Scientist: A proline sits in a loop at the binding site, beside a valine and near a hydrophobic patch of helix and strand. The target is the cytotoxic translational repressor of a toxin-antitoxin stability system from Bacteria candidate phyla.

Its sequence is: MDKIEKFLAKLTAKERELVATLIRRAICGDLNGLDVKKLKGFGGLYRIRDGKIRVVFEKVDPVNKIVNVDFRDRVYKNL

The starting nanobody is: DVQLVESGGGLVQPGGSLRLSCAASESNFNFIQLAWYRQGPGEQRELVAVITIGDFTKYADSVKGRFTISRDNAKNMVYLLMSNLRPEDTAVYYCNRYREGPWGQGTQVTVSS

Numbering is sequential along each chain, with no antibody scheme. How are mutations judged?

Colleague: The structures, and whether binding rises, falls or holds, are computed rather than measured. Each round mutates the best binder so far, the baseline, and is compared with it.

Scientist: The binder's T52, in CDR2, rests against target I27. Does T52->Y reduce its hold?

Colleague: Yes, the predicted hold is greatly reduced. No reliable pose emerges, so I can only infer that this version of the interface accommodates the large ring poorly.

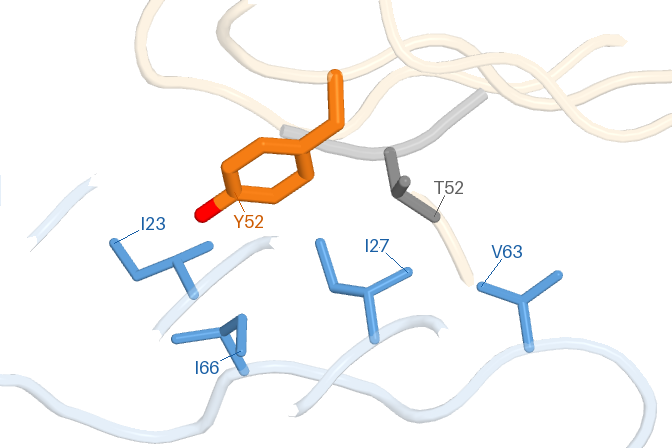
T52->Y near target I23, I27, V63 and I66, with the old side chain gray, the new one orange and target residues blue. In every panel, a dashed line is a polar contact in that particular model; the text goes by what most predictions agree on, which may be fewer bonds.

Scientist: Q33 in CDR1 touches target I66 and hydrogen-bonds to its backbone, while F56 in CDR2 covers target I27, C28 and V63. Is binding impaired by Q33->M with F56->G?

Colleague: Yes, predicted binding is impaired, and the pose is uncertain. Methionine lacks the amide and glycine the ring, so either loss could matter.

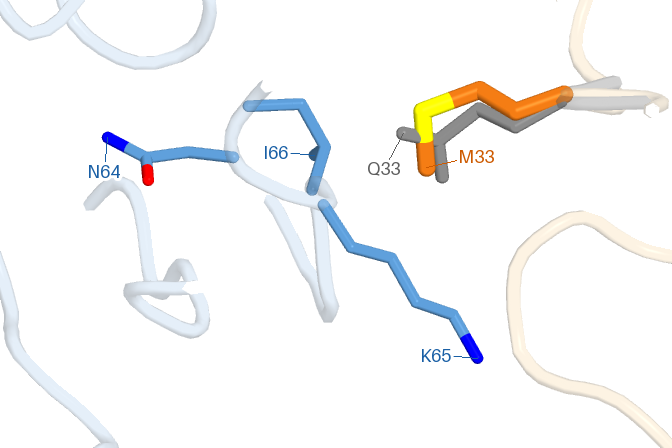
Q33->M laid onto the baseline pose, with target N64, K65 and I66.

Scientist: I32 in CDR1 has no lasting target contact. Does I32->V compromise binding?

Colleague: No, it roughly matches the baseline in the prediction. Valine only grazes target D2, and the missing carbon probably contributes little.

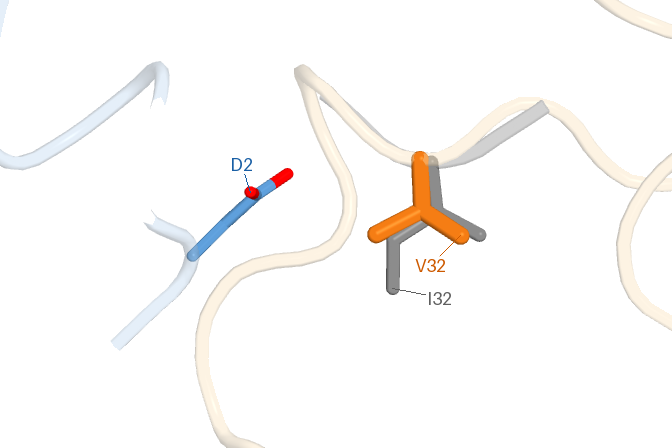
I32->V with target D2.

Scientist: True or false: trimming that same unengaged isoleucine further, with I32->A, makes a weaker binder.

Colleague: False; predicted binding barely shifts. Alanine finds no steady partner, though binder F56 picks up target R24. Isoleucine's bulk seems dispensable, but neither trim is kept.

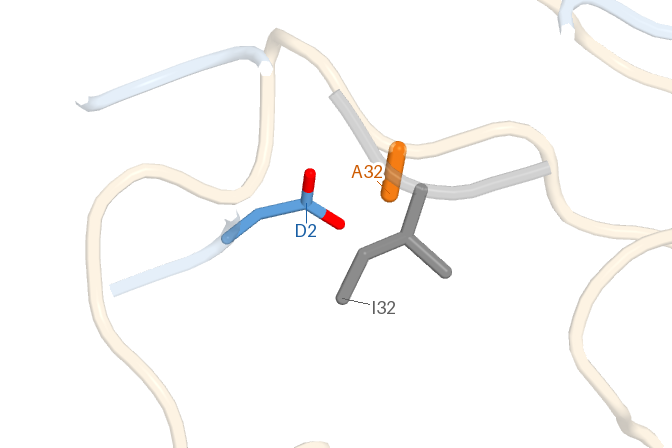
I32->A with target D2.

Scientist: Does Q33->N, at the glutamine bonded to the target's I66 backbone, loosen the hold?

Colleague: Yes, the modelled hold is far looser, with no dependable pose. Asparagine keeps the amide but is one carbon shorter, which suggests that reaching the target strand matters.

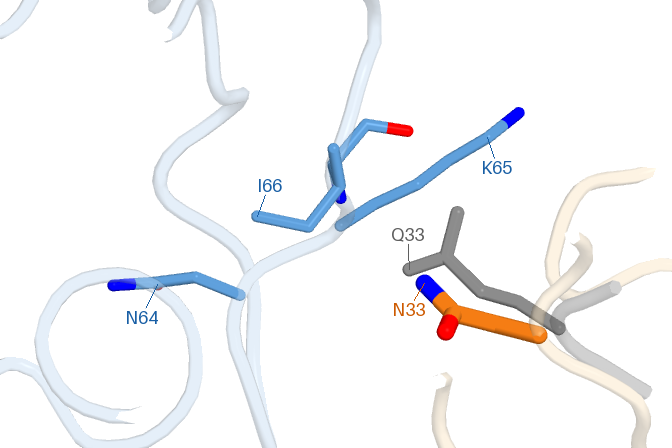
Q33->N laid onto the baseline pose, with target N64, K65 and I66.

Scientist: V50 in CDR2 touches target V63, and E100 in CDR3 forms a salt bridge with target K65. Is binding impaired by V50->A with E100->V?

Colleague: Yes, severely, in the prediction, and the binder cannot be placed with confidence. The cause could be the smaller hydrophobic side chain, the missing charge or both.

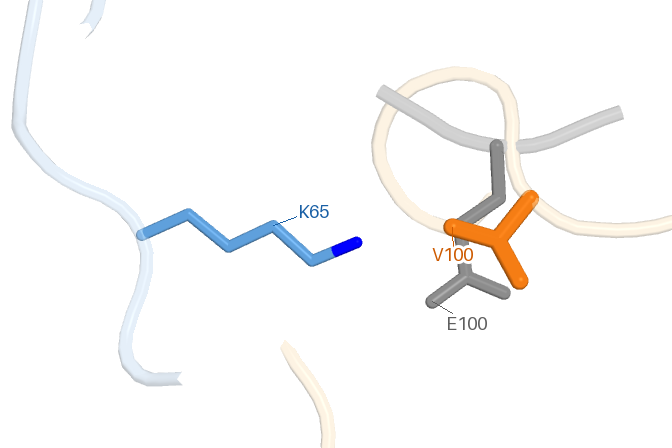
E100->V laid onto the baseline pose, with target K65.

Scientist: In CDR3, Y98 lies against target V60, V63 and K65 and hydrogen-bonds to the D61 and V63 backbones. Its neighbor R99 pairs with target E58 and touches V60. Do Y98->F and R99->Q compromise binding?

Colleague: Yes, computed binding falls sharply, leaving no trustworthy pose. Removing the hydroxyl and the positive charge together may release the target loop.

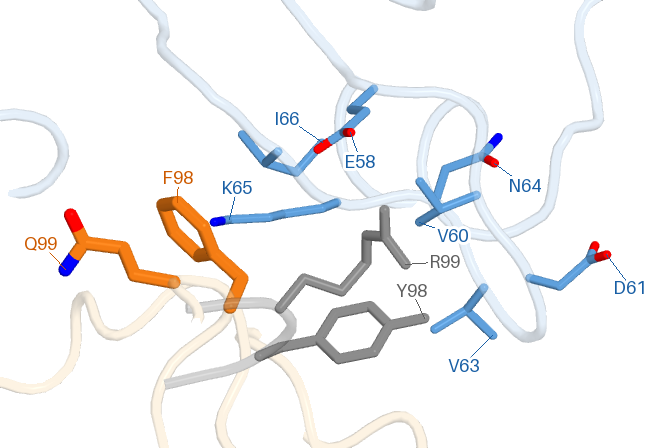
Y98->F and R99->Q laid onto the baseline pose, with target E58, V60, D61 and V63 through I66.

Scientist: I53 in CDR2 meets target I23 and I66, while binder Y98 holds that loop. True or false: I53->A with Y98->V weakens binding.

Colleague: True, it is predicted to be much weaker, and the pose is unresolved. Both side chains shrink, plausibly costing hydrophobic contact as well as tyrosine's hydrogen bonds.

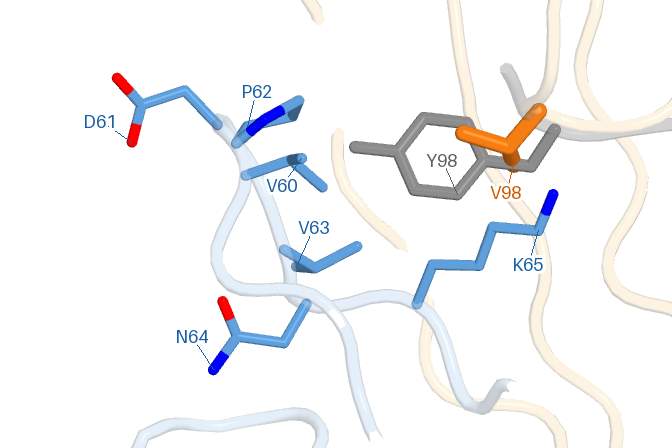
Y98->V laid onto the baseline pose, with target V60 through K65.

Scientist: Neither S27 nor I32 in CDR1 steadily touches the target. Does S27->Q with I32->F reduce the hold?

Colleague: No, the predicted hold becomes firmer, and this is the new baseline. Binder Q27 stays free, but F32 reaches target I4, I66, N68 and V69. Binder Q33 gains a hydrogen bond to the target's N64 backbone, while binder I53, F56 and Y98 give up some contact. The ring plausibly fills hydrophobic space that smaller side chains miss, though its effect is not isolated.

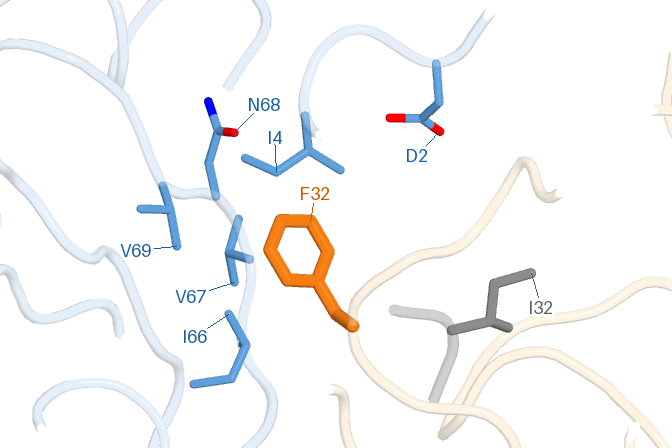
I32->F with target D2, I4, I66, V67, N68 and V69.

Scientist: In CDR2, T52 touches target I27, and K58 lies along target P62 and V63. Is binding impaired by T52->Y with K58->Y?

Colleague: No, predicted binding is about preserved, and the baseline stays. Binder Y52 meets target I27 and V63 and bonds to the N64 backbone, while Y58 keeps lysine's partners. The pose shifts, however: binder Q33 loses its bond to target N64, and binder V50 and I53 leave target V63 and I23, respectively. Gains and losses may cancel.

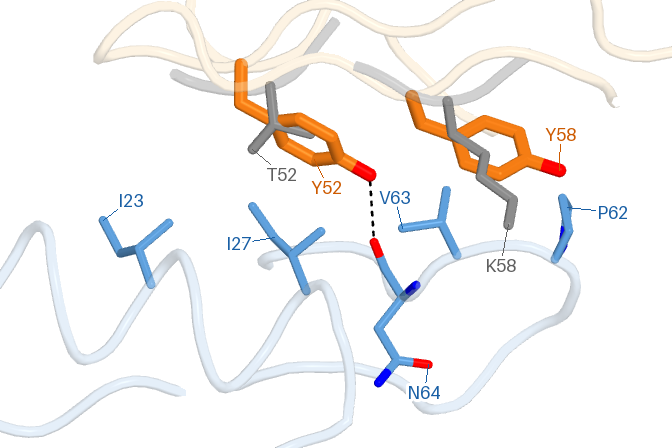
T52->Y and K58->Y with target I23, I27, P62, V63 and N64.

Scientist: N30 in CDR1 has no steady partner, whereas F32 sits against target I4, I66, N68 and V69. Do N30->S and F32->I compromise binding?

Colleague: Yes, modelled binding drops. Neither new residue engages, and binder Q33, V50 and T52 lose contacts too. Vacating the ring's patch is a likely reason, although serine may contribute.

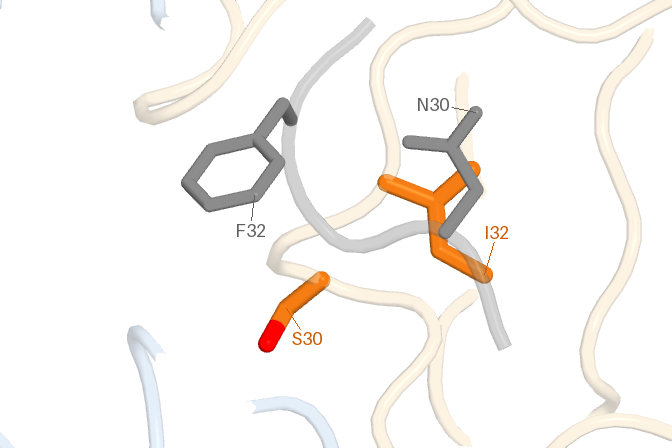
F32->I and N30->S, with the old binder laid onto the new pose and no target residue close enough to draw.

Scientist: N28 in CDR1 now only brushes target E5, and binder K58 still lies along target P62 and V63. Does N28->T with K58->Y loosen the hold?

Colleague: No, it is predicted to tighten, and both mutations join the baseline. Binder T28 has no steady contact, Y58 covers the same proline and valine, and I53 leaves target I23. Aromatic rings often stack well on proline, which could explain the gain, but either mutation may be responsible.

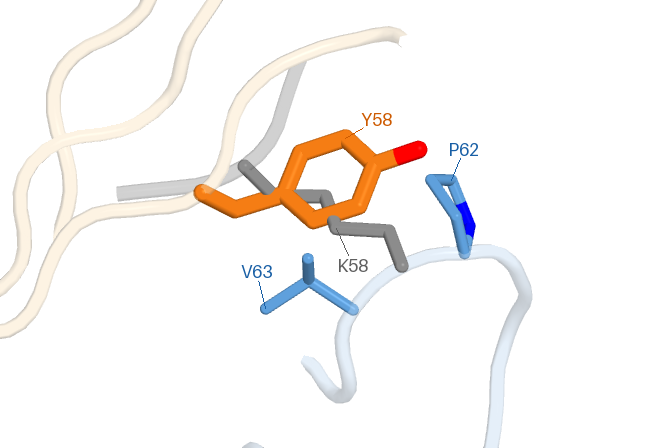
K58->Y with target P62 and V63.

Scientist: Binder N30 now skims target K3 and I4, while Y58 covers target P62 and V63. True or false: N30->H with Y58->T weakens binding.

Colleague: True, expected binding is weaker. Histidine reaches target E5, but threonine keeps only V63. Uncovering the proline may cost more than the new contact returns.

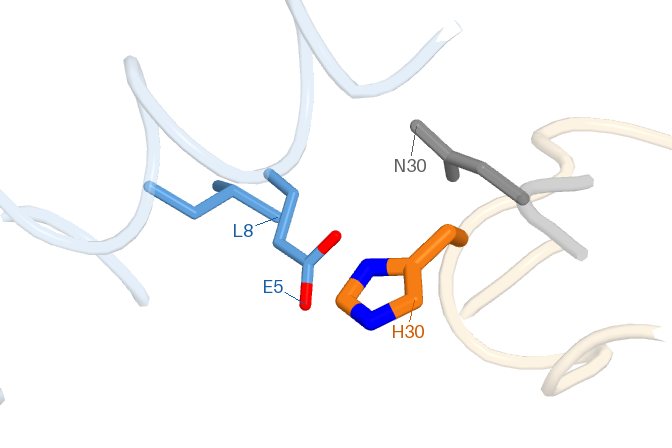
N30->H with target E5 and L8, the old binder laid onto the new pose.

Scientist: Binder R99 now rests on target V60 and hydrogen-bonds to the D61 backbone. Does R99->S reduce the hold?

Colleague: Yes, the computed hold is reduced. Serine makes no lasting contact, and binder F32, Q33 and I53 lose target V67, K65 and I4, respectively. Arginine's long reach probably secures the loop and steadies the wider interface.

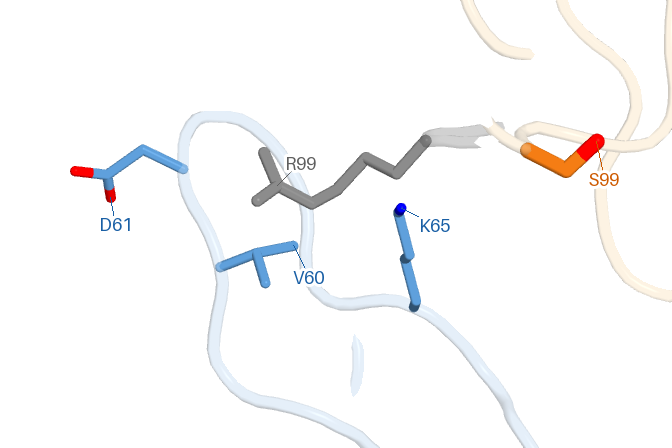
R99->S with target V60, D61 and K65.

Scientist: Beside that arginine, binder Y98 bonds to the target's D61 and V63 backbones and touches V63 and K65. Is binding impaired by Y98->F with R99->P?

Colleague: Yes, heavily, by prediction, with no credible pose. Both side chains lose their hydrogen-bonding groups, and proline may also distort CDR3.

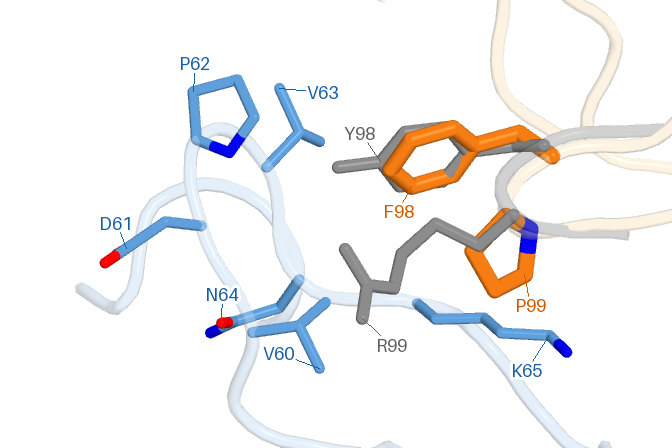
Y98->F and R99->P laid onto the baseline pose, with target V60 through K65.

Scientist: Binder F32 contacts target I4 and I66 through V69, and binder Y58 covers target P62 and V63. Do F32->I and Y58->K compromise binding?

Colleague: Yes, predicted binding falls below the baseline. The pose shifts, isoleucine disengages and lysine touches only target V63. Since binder Q27 and T28 remain, the comparison suggests that at least one of the two rings matters.

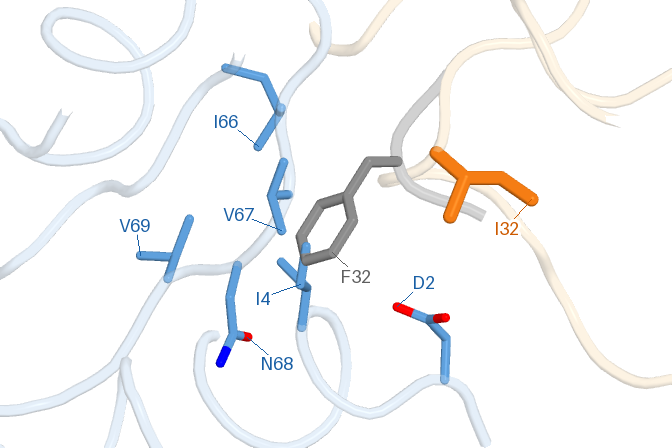
F32->I with target D2, I4, I66, V67, N68 and V69.

Scientist: Binder T52 still touches target I27. True or false: T52->Y weakens this baseline.

Colleague: False, it is predicted to bind more strongly, and the mutation is kept. Tyrosine spans target I27 and V63 and bonds to the N64 backbone, which binder Q33 releases. Binder F31 gains target D2, and I53 regains target I23. Given the large predicted loss from this mutation in the starting design, I infer that the ring depends on how the other mutations seat the binder.

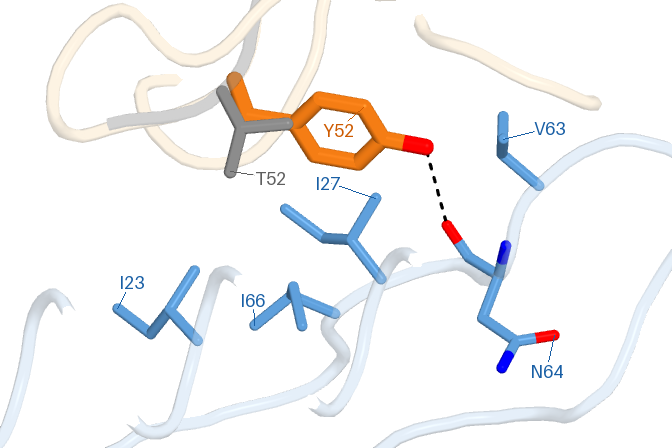
T52->Y with target I23, I27, V63, N64 and I66.

Scientist: Binder Q33 touches target K65 and I66, binder Y98 touches target V60 and V63, and both hydrogen-bond to the target backbone. Does Q33->L with Y98->M loosen the hold?

Colleague: Yes, the modelled hold is far looser. In a different pose, leucine only grazes target I23, I27 and I66, and methionine lands on I27. These nonpolar side chains presumably cannot replace the bonds that align the binder.

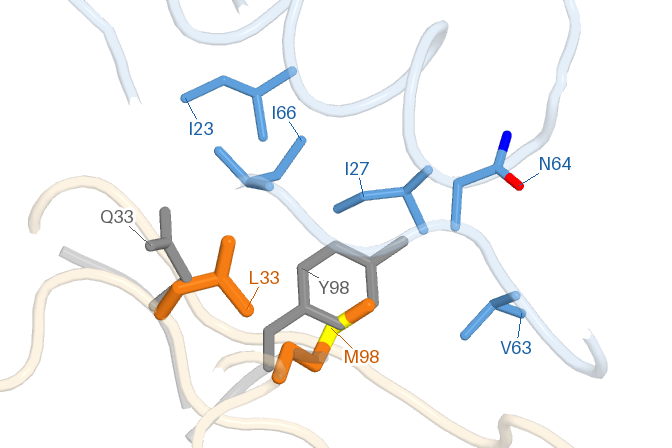
Y98->M and Q33->L with target I23, I27, V63, N64 and I66, the old binder laid onto the new pose.

Scientist: Which design comes out best overall?

Colleague: The one carrying S27->Q, N28->T, I32->F, T52->Y and K58->Y. It is predicted to bind far better than the start, with moderate confidence in its interface.

Its sequence is: DVQLVESGGGLVQPGGSLRLSCAASEQTFNFFQLAWYRQGPGEQRELVAVIYIGDFTYYADSVKGRFTISRDNAKNMVYLLMSNLRPEDTAVYYCNRYREGPWGQGTQVTVSS

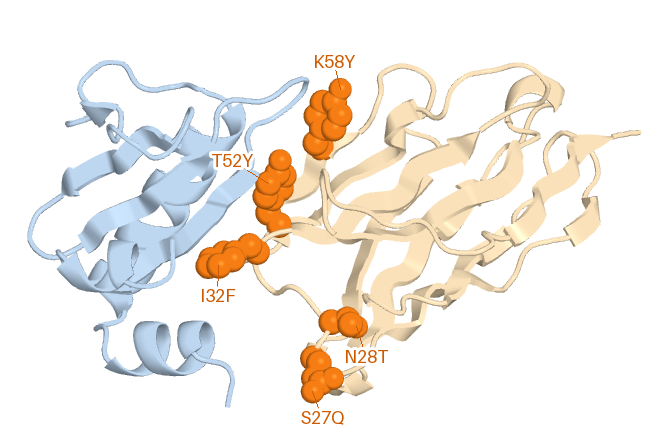
The final complex, with the target pale blue, the binder pale orange and side chains that differ from the start as orange spheres.

Scientist: What does this target want from a binder?

Colleague: The predictions favor hydrogen bonds to its backbone, surrounded by hydrophobic contact. Binder Q33 reaches the target strand at I66, while Y98 and R99 hold the target loop around D61. Single mutations support glutamine at 33 and arginine at 99. Support for binder Y98, for hydrophobic I53 and F56, and for E100 opposite target K65 comes only from paired mutations.

They also favor aromatic rings: binder F32 between target I4 and the strand, and binder Y58 on target P62, though neither is tested alone. Binder Y52, across target I27 and V63, is favored only with the other retained mutations in place. The predictions argue against shortening binder Q33 or R99, stripping the polar groups from CDR3, or exchanging those rings for smaller side chains.